A histidine on a loop, beside a patch of aromatic and aliphatic side chains, marks the binding site on this target, an HTH cro/C1-type domain-containing protein. The structures and binding effects described here are all computed, not measured.

The target sequence: MAKRPVPKYDFKAFGAAIKAARTGRKESRKKVSDEMFISPRYLANIENKGQHPSLQIFFELMLRYNISVDQFLLDTPAAKDTKRRQLDALLDGMSDTGIRIVTATAKEISEVEKEGE

The starting design, a 93-residue minibinder: EEEDEEEDEEDEEEDEALERAQEEENRELQREAEALAEQFGSEAEFLRYLRDELRSKFRLLRRMLREGADDADVQEIKQRIYFLFFAIAYYRQ

Modelled complex:
């Protein structure tokens, strides 16, 4: 296993996504921080300075803004492209019957995800 | 816009306490991630495992919340997800 230096946790991508979602919904930092029982400064540190949020605040922000963890933990577009390419290759090799089964499954998953809103 | 750039000095002491507590927790998370990583032959293998686990547990969490699962069970899954998120962030650099 490769050794790593003393860790520095850089959550800037997470913070940027939170800031974009908050400003896009036209919510002030004061409103959001008041509702979450944290200071506006603590929220600003998360958004702008890569502050690693506590477990509770992490989940409250993720759920508030419906943020996908995959989107912010995958630092490279190639990782997303690889998974999509692998799926496309499987689909290309499927019969018409197989496509119908996959489509039905995808529709079911989509319906479940809508209910989770 | 810089409408809310004023610092609130009453909040500074609370913020510093939160930062110290988070640093202690991050050291524990790091030790756990490093111990787990030893079970894998490469960093790429470990990251694949972590990402697959994260997706699985996040789907589980969504289902548990929809179904009204017990708070203690929900908290346990949240702690696992938080660890996985941390470990991925730590190793992807």

That histidine is target H52, and binder helix 1 hydrogen-bonds to it through Q22 and N26. Helix 2 lies against target V69, D70 and L73, while helix 3 covers target Y9, F11, L55, F58 and F59. Replacements are always in the binder, and each variant is compared with the baseline, the best design so far.

In E43G+Y82W, the outgoing glutamate grazes target R4, while the tyrosine rests on target H52, S54, L55 and F58 and hydrogen-bonds to the P53 backbone. The binder bearing this pair is predicted to underperform the baseline. Tryptophan keeps most of the packing but loses the backbone bond, and the binder shifts. The larger ring may fit poorly, though glycine could also weaken helix 2.

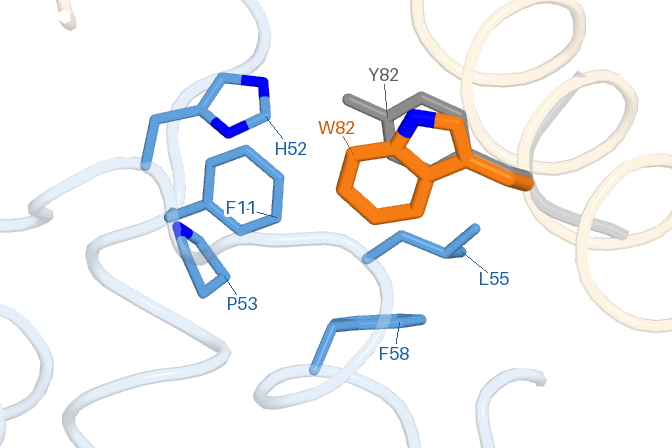
Y82W near target H52, P53, L55 and F58, with the old binder laid onto the new pose, the old side chain gray, the new one orange and target residues blue. The close-ups each come from a single predicted structure, whose polar contacts are dashed; the text counts only contacts that most of the models share.

F85L+Y90F changes a phenylalanine seated on target F11, F58 and V69 and a tyrosine that skims target P7 and Y9. Given these replacements, binding is expected to be greatly diminished. No reliable pose emerges, so there are no new contacts to read. I suspect the loss of the ring at 85, the more engaged position.

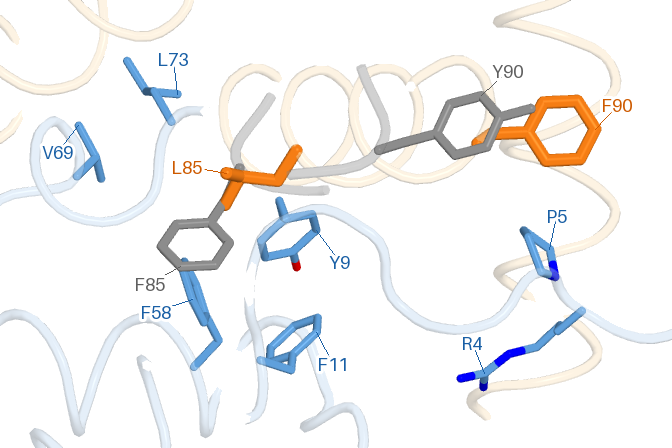
F85L+Y90F, shown with target Y9, F11, F58 and V69.

Now take F58W+I88Q. The binder's own F58 has no steady partner, and its I88 only brushes target L73. This variant's predicted affinity rises far above the baseline's. W58 lies against target F59, M62, S68 and V69 and hydrogen-bonds to S68, while Q88 bonds to the target F72 backbone. The indole plausibly fills space that phenylalanine leaves open, although either replacement could contribute. Both are carried forward.

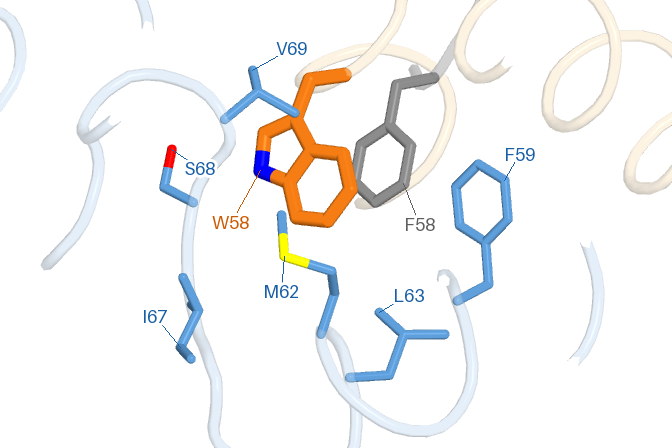
F58W among target F59, M62, S68 and V69.

Here L54Y+F85Y is examined, with L54 starting on target L73 and F85 on target F11, F58 and F72. Modelled binding is sharply diminished. Both tyrosines keep those partners and Y54 adds target V69, but the binder moves, its R51 and R55 leave target L73, and W58 loses its bond to target S68. The extra bulk and hydroxyls probably sit badly on this nonpolar surface.

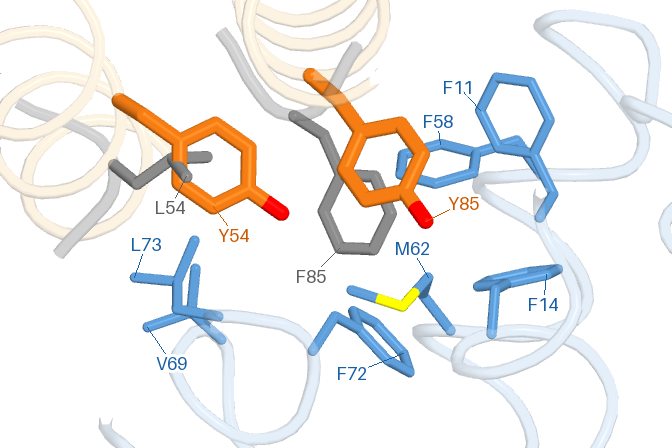
L54Y+F85Y with target F11, F58, V69, F72 and L73.

Q79Y+F85V alters the same phenylalanine, along with a glutamine resting on target L55. Set against the baseline, its predicted binding is worse. Y79 still meets L55, but V85 reaches only target F11 and F58, and in the shifted pose Q88 loses its backbone bond. Valine seems too short to span the patch as far as target F72.

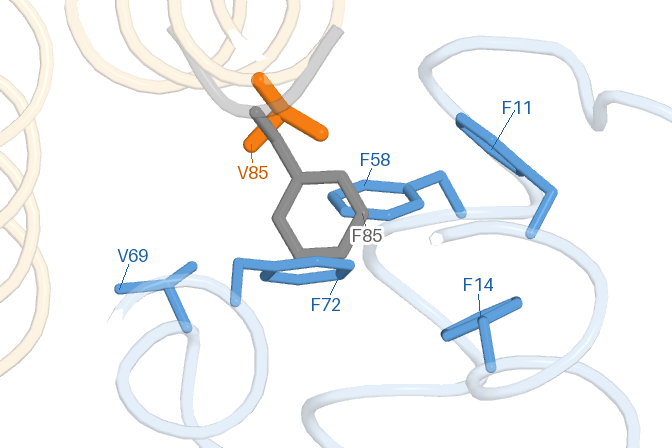
F85V beside target F11, F58 and F72.

With Q88A+R92K, both outgoing residues hydrogen-bond to the target F72 backbone, and R92 also leans on target L74. Computed binding is on par with the baseline, which stays in place. A88 makes no lasting contact, K92 merely grazes F72, and W58 loses its bond to target S68. These bonds apparently add little net stability, perhaps because water competes for them.

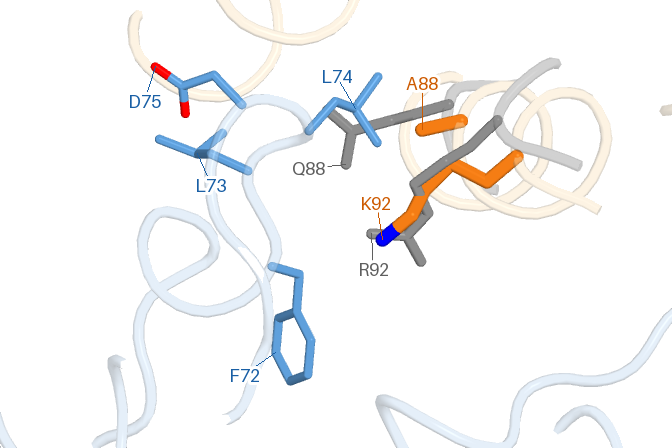
Q88A+R92K alongside target F72, L73, L74 and D75.

W58V+L61S replaces the tryptophan lying on target F59, M62, S68 and V69, and a leucine that also meets F59. This binder is predicted to underperform the baseline by a wide margin. V58 hardly reaches the target, S61 has no steady contact, and the salt bridge from R55 to target D70 disappears. Helix 2 likely depends on hydrophobic bulk here.

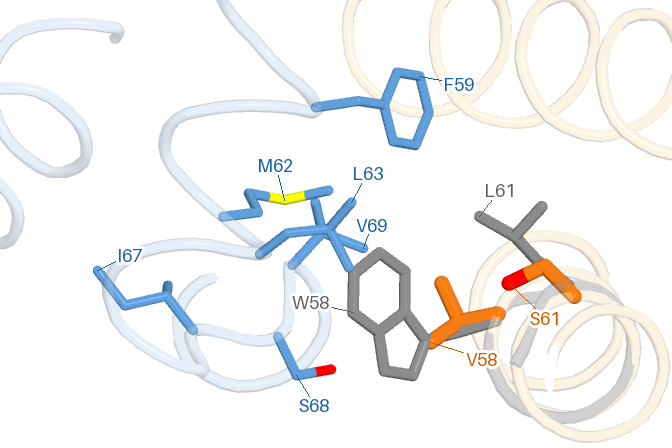
W58V+L61S facing target F59, M62, S68 and V69.

In R55Q+Y82D, the arginine pairs with target D70 and touches L73, while the tyrosine sits among target H52, P53, S54, L55 and F58. Given these changes, much weaker binding is expected. Q55 retains a neutral hydrogen bond to D70. D82 keeps target H52 and L55 but loses the rest. Trading a ring for a carboxylate beside hydrophobic residues is probably costly, and the lost salt bridge may add to that.

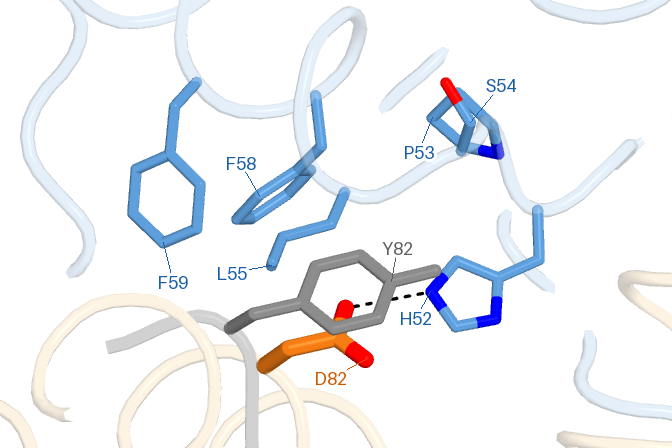
Y82D with target H52, P53, S54, L55 and F58.

L29V+R59M changes a leucine that skims target H52 and an arginine salt-bridged to target D88. Predicted affinity sinks below the baseline's. Neither new residue holds a contact, and the binder shifts, with helix 3 gaining some packing on target Y9 and F11. The missing charge pair may outweigh that gain.

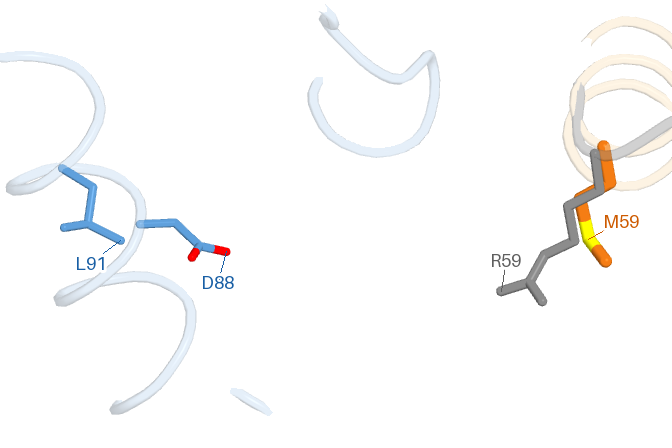
R59M near target D88 and L91.

Consider N26S+R92E, where N26 both packs against and bonds to target H52, and R92 engages target L74 and the F72 backbone. Computed binding is diminished. S26 keeps only the hydrogen bond, and E92 only the packing. Glutamate cannot donate to a backbone carbonyl, but the K92 variant loses that bond harmlessly, so the negative charge or the thinner cover on H52 seems the likelier cause.

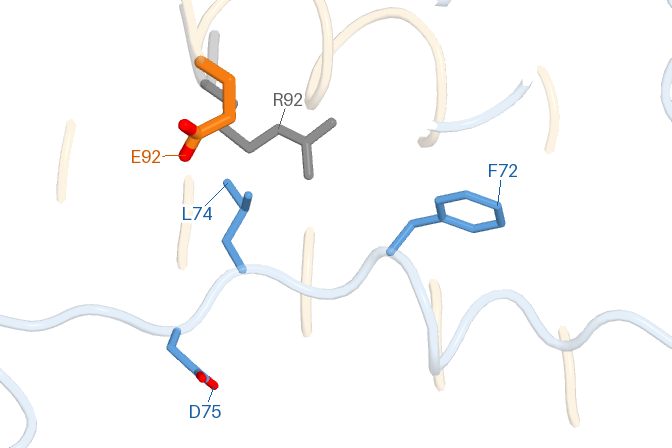
R92E beside target F72, L74 and D75.

R62Q+K78M replaces an arginine hydrogen-bonded to target N66 and a lysine lying on target F59. The prediction judges its binding worse than the baseline's. M78 still rests on F59, but Q62 only brushes target L63, and the pose changes. Glutamine may be too short to reach N66, though the methionine cannot be cleared.

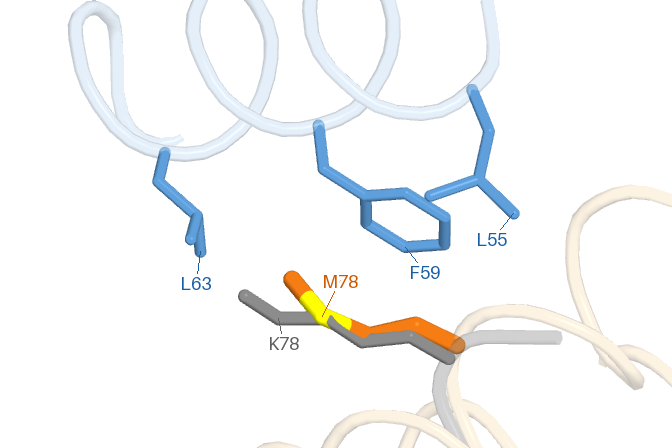
K78M with target L55, F59 and L63.

In R55N+Q88L, the residues at issue are the arginine on target D70 and L73 and the glutamine bonded to the target F72 backbone. Modelled binding is weaker than the baseline's. Both new side chains make only glancing contact, and binder L54 comes off target L73. Since the A88 variant is tolerated, I suspect mainly the loss of the arginine's reach and charge.

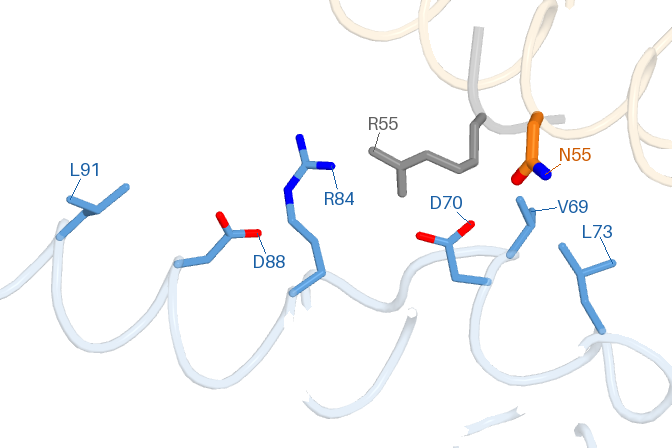
R55N near target V69, D70 and L73.

E7G+R92Q changes a loop glutamate with no steady partner in the baseline, and the arginine on target F72 and L74. The binder bearing them is predicted to outperform the baseline. Q92 hydrogen-bonds to the backbones of both residues and still packs against L74, while G7 just grazes target R41. An amide, able to donate and accept, may suit this stretch of backbone, though the glycine's share is unknown. Both replacements are kept.

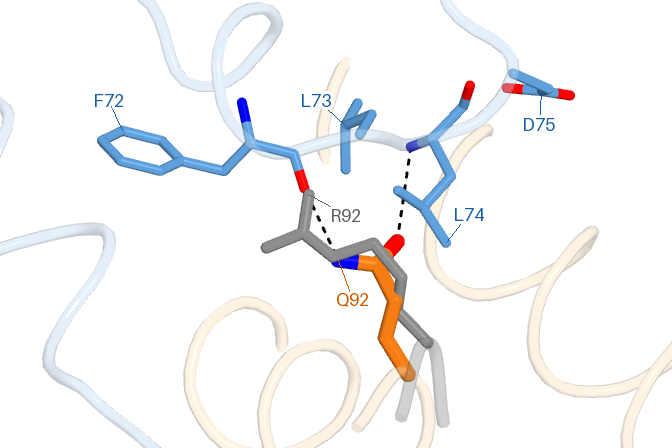
R92Q alongside target F72, L73, L74 and D75.

For E19L+Y82H, the glutamate starts out bonded to target N45, and the tyrosine to the target P53 backbone, with its ring on S54, L55 and F58. Binding is expected to be greatly diminished. L19 trades the N45 bond for packing on target Q51. H82 keeps the tyrosine's partners and adds target H52, so its contacts do not explain the drop. The lost N45 bond or burial of a more polar ring could be responsible.

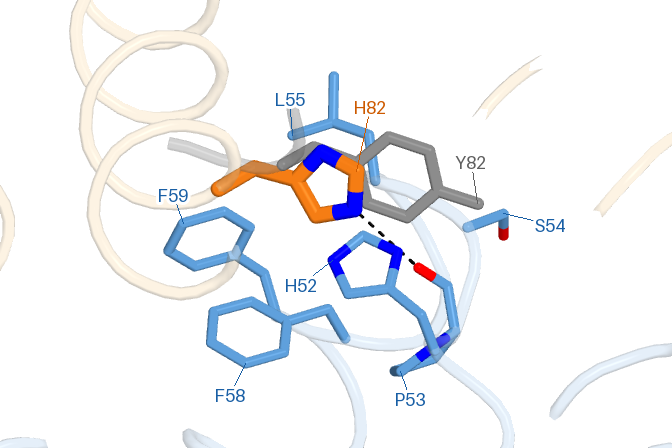
Y82H among target H52, P53, S54, L55 and F58.

E23Y+A89V replaces a glutamate without a stable contact and an alanine that skims target Y9. Predicted affinity rises above the baseline's. Y23 settles against Y9, V89 meets target F11, and binder Q30 picks up a hydrogen bond to Y9. Both replacements plausibly help cover the aromatic side chains of this target loop, and they enter the baseline together.

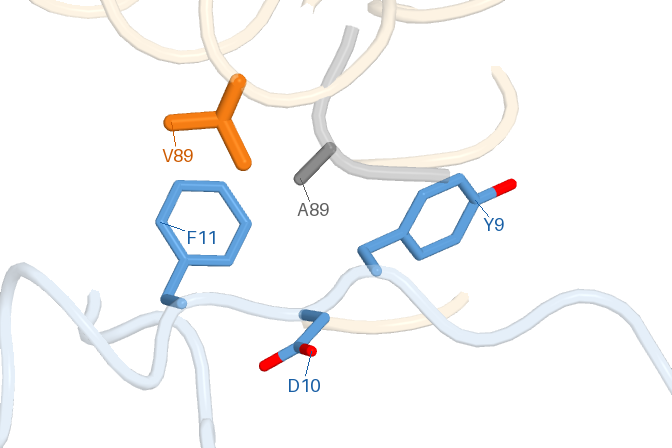
A89V next to target Y9, D10 and F11.

Here the pair is R59K+F85L. R59 now only brushes target D70, whereas F85 nestles among target F11, F14, F58 and F72. Modelled binding is reduced. K59 has no steady partner, and L85 keeps only target F58. As the change at 59 is conservative, leucine's poor coverage of the aromatic cluster is the likelier cause.

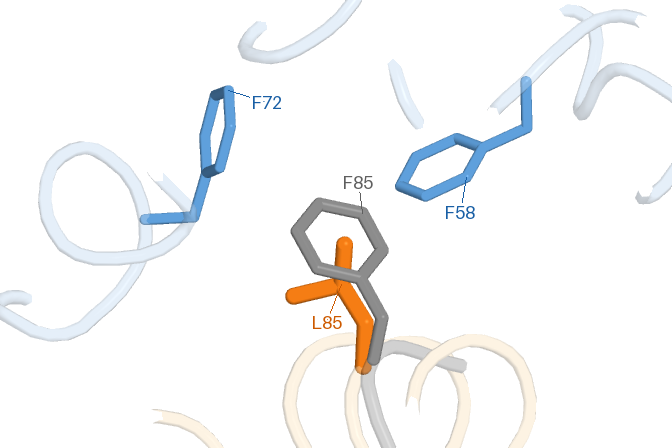
F85L with target F58 and F72, the old binder laid onto the new pose.

Y23E+Y82F takes away the ring on target Y9 and alters the tyrosine that bonds to the target P53 and L55 backbones. Its computed binding is worse than the baseline's. E23 holds no contact, and F82 preserves the packing on target H52, S54, L55 and F58 but neither bond. That suggests a role for the hydroxyl, although the reversion at 23 could also account for the decline.

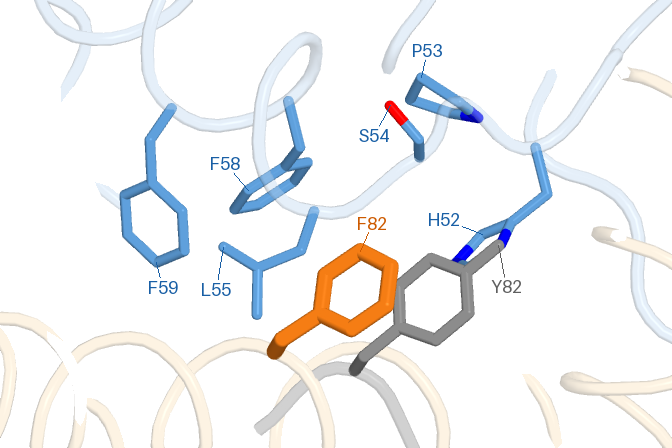
Y82F beside target H52, P53, S54, L55 and F58.

In N26Q+F86W, both outgoing residues lie on target Y9 and H52, with N26 bonding to H52 and F86 also reaching target F11. Predicted binding is far weaker than the baseline's. Q26 scarcely touches its former partners, W86 keeps only H52, and binder E19 and Q22 lose hydrogen bonds as the pose moves. This corner probably lacks room for the larger pair.

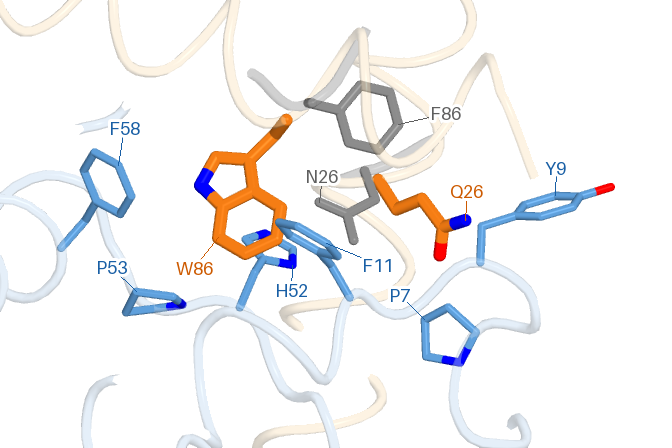
N26Q+F86W near target Y9, F11 and H52, the old binder laid onto the new pose.

The best design overall carries E7G+E23Y+F58W+I88Q+A89V+R92Q and is predicted to bind far better than the start, with a confidently modelled interface.

Its sequence: EEEDEEGDEEDEEEDEALERAQYEENRELQREAEALAEQFGSEAEFLRYLRDELRSKWRLLRRMLREGADDADVQEIKQRIYFLFFAQVYYQQ

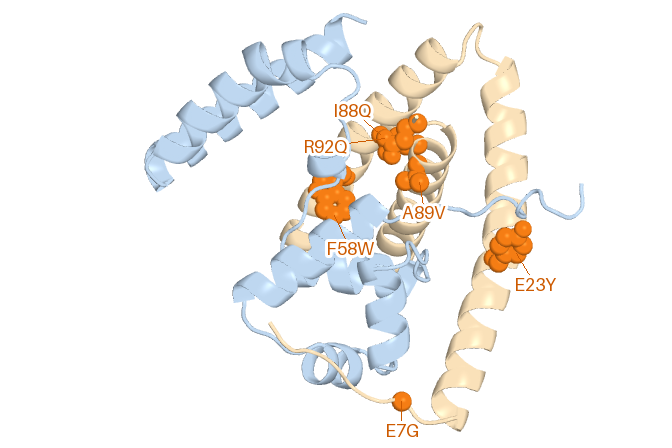
The final complex, with the target pale blue, the binder pale orange and side chains that differ from the start as orange spheres.

The predictions favor an aromatic core with closely fitted side chains, although the replacements come in pairs and each position's share remains an inference. On binder helix 3, that means phenylalanine at 85 against target F11, F14, F58 and F72, tyrosine at 82 for both packing and backbone bonds around target P53, and phenylalanine at 86 against target Y9, F11 and H52. On helix 2, they favor tryptophan at 58 and leucine at 61 over target F59, with arginine at 55 reaching target D70 and the arginines at 59 and 62 left in place.

Around that core, the preferred binder has Y23 and V89 covering target Y9 and F11, N26 bonding to target H52, E19 to target N45, and a neutral amide at 92 along the target backbone. Position 88 appears more forgiving. The predictions argue against shrinking the hydrophobic anchors, putting charge or extra polarity into the aromatic patch, substituting other rings for binder Y82, and crowding target H52 with larger side chains.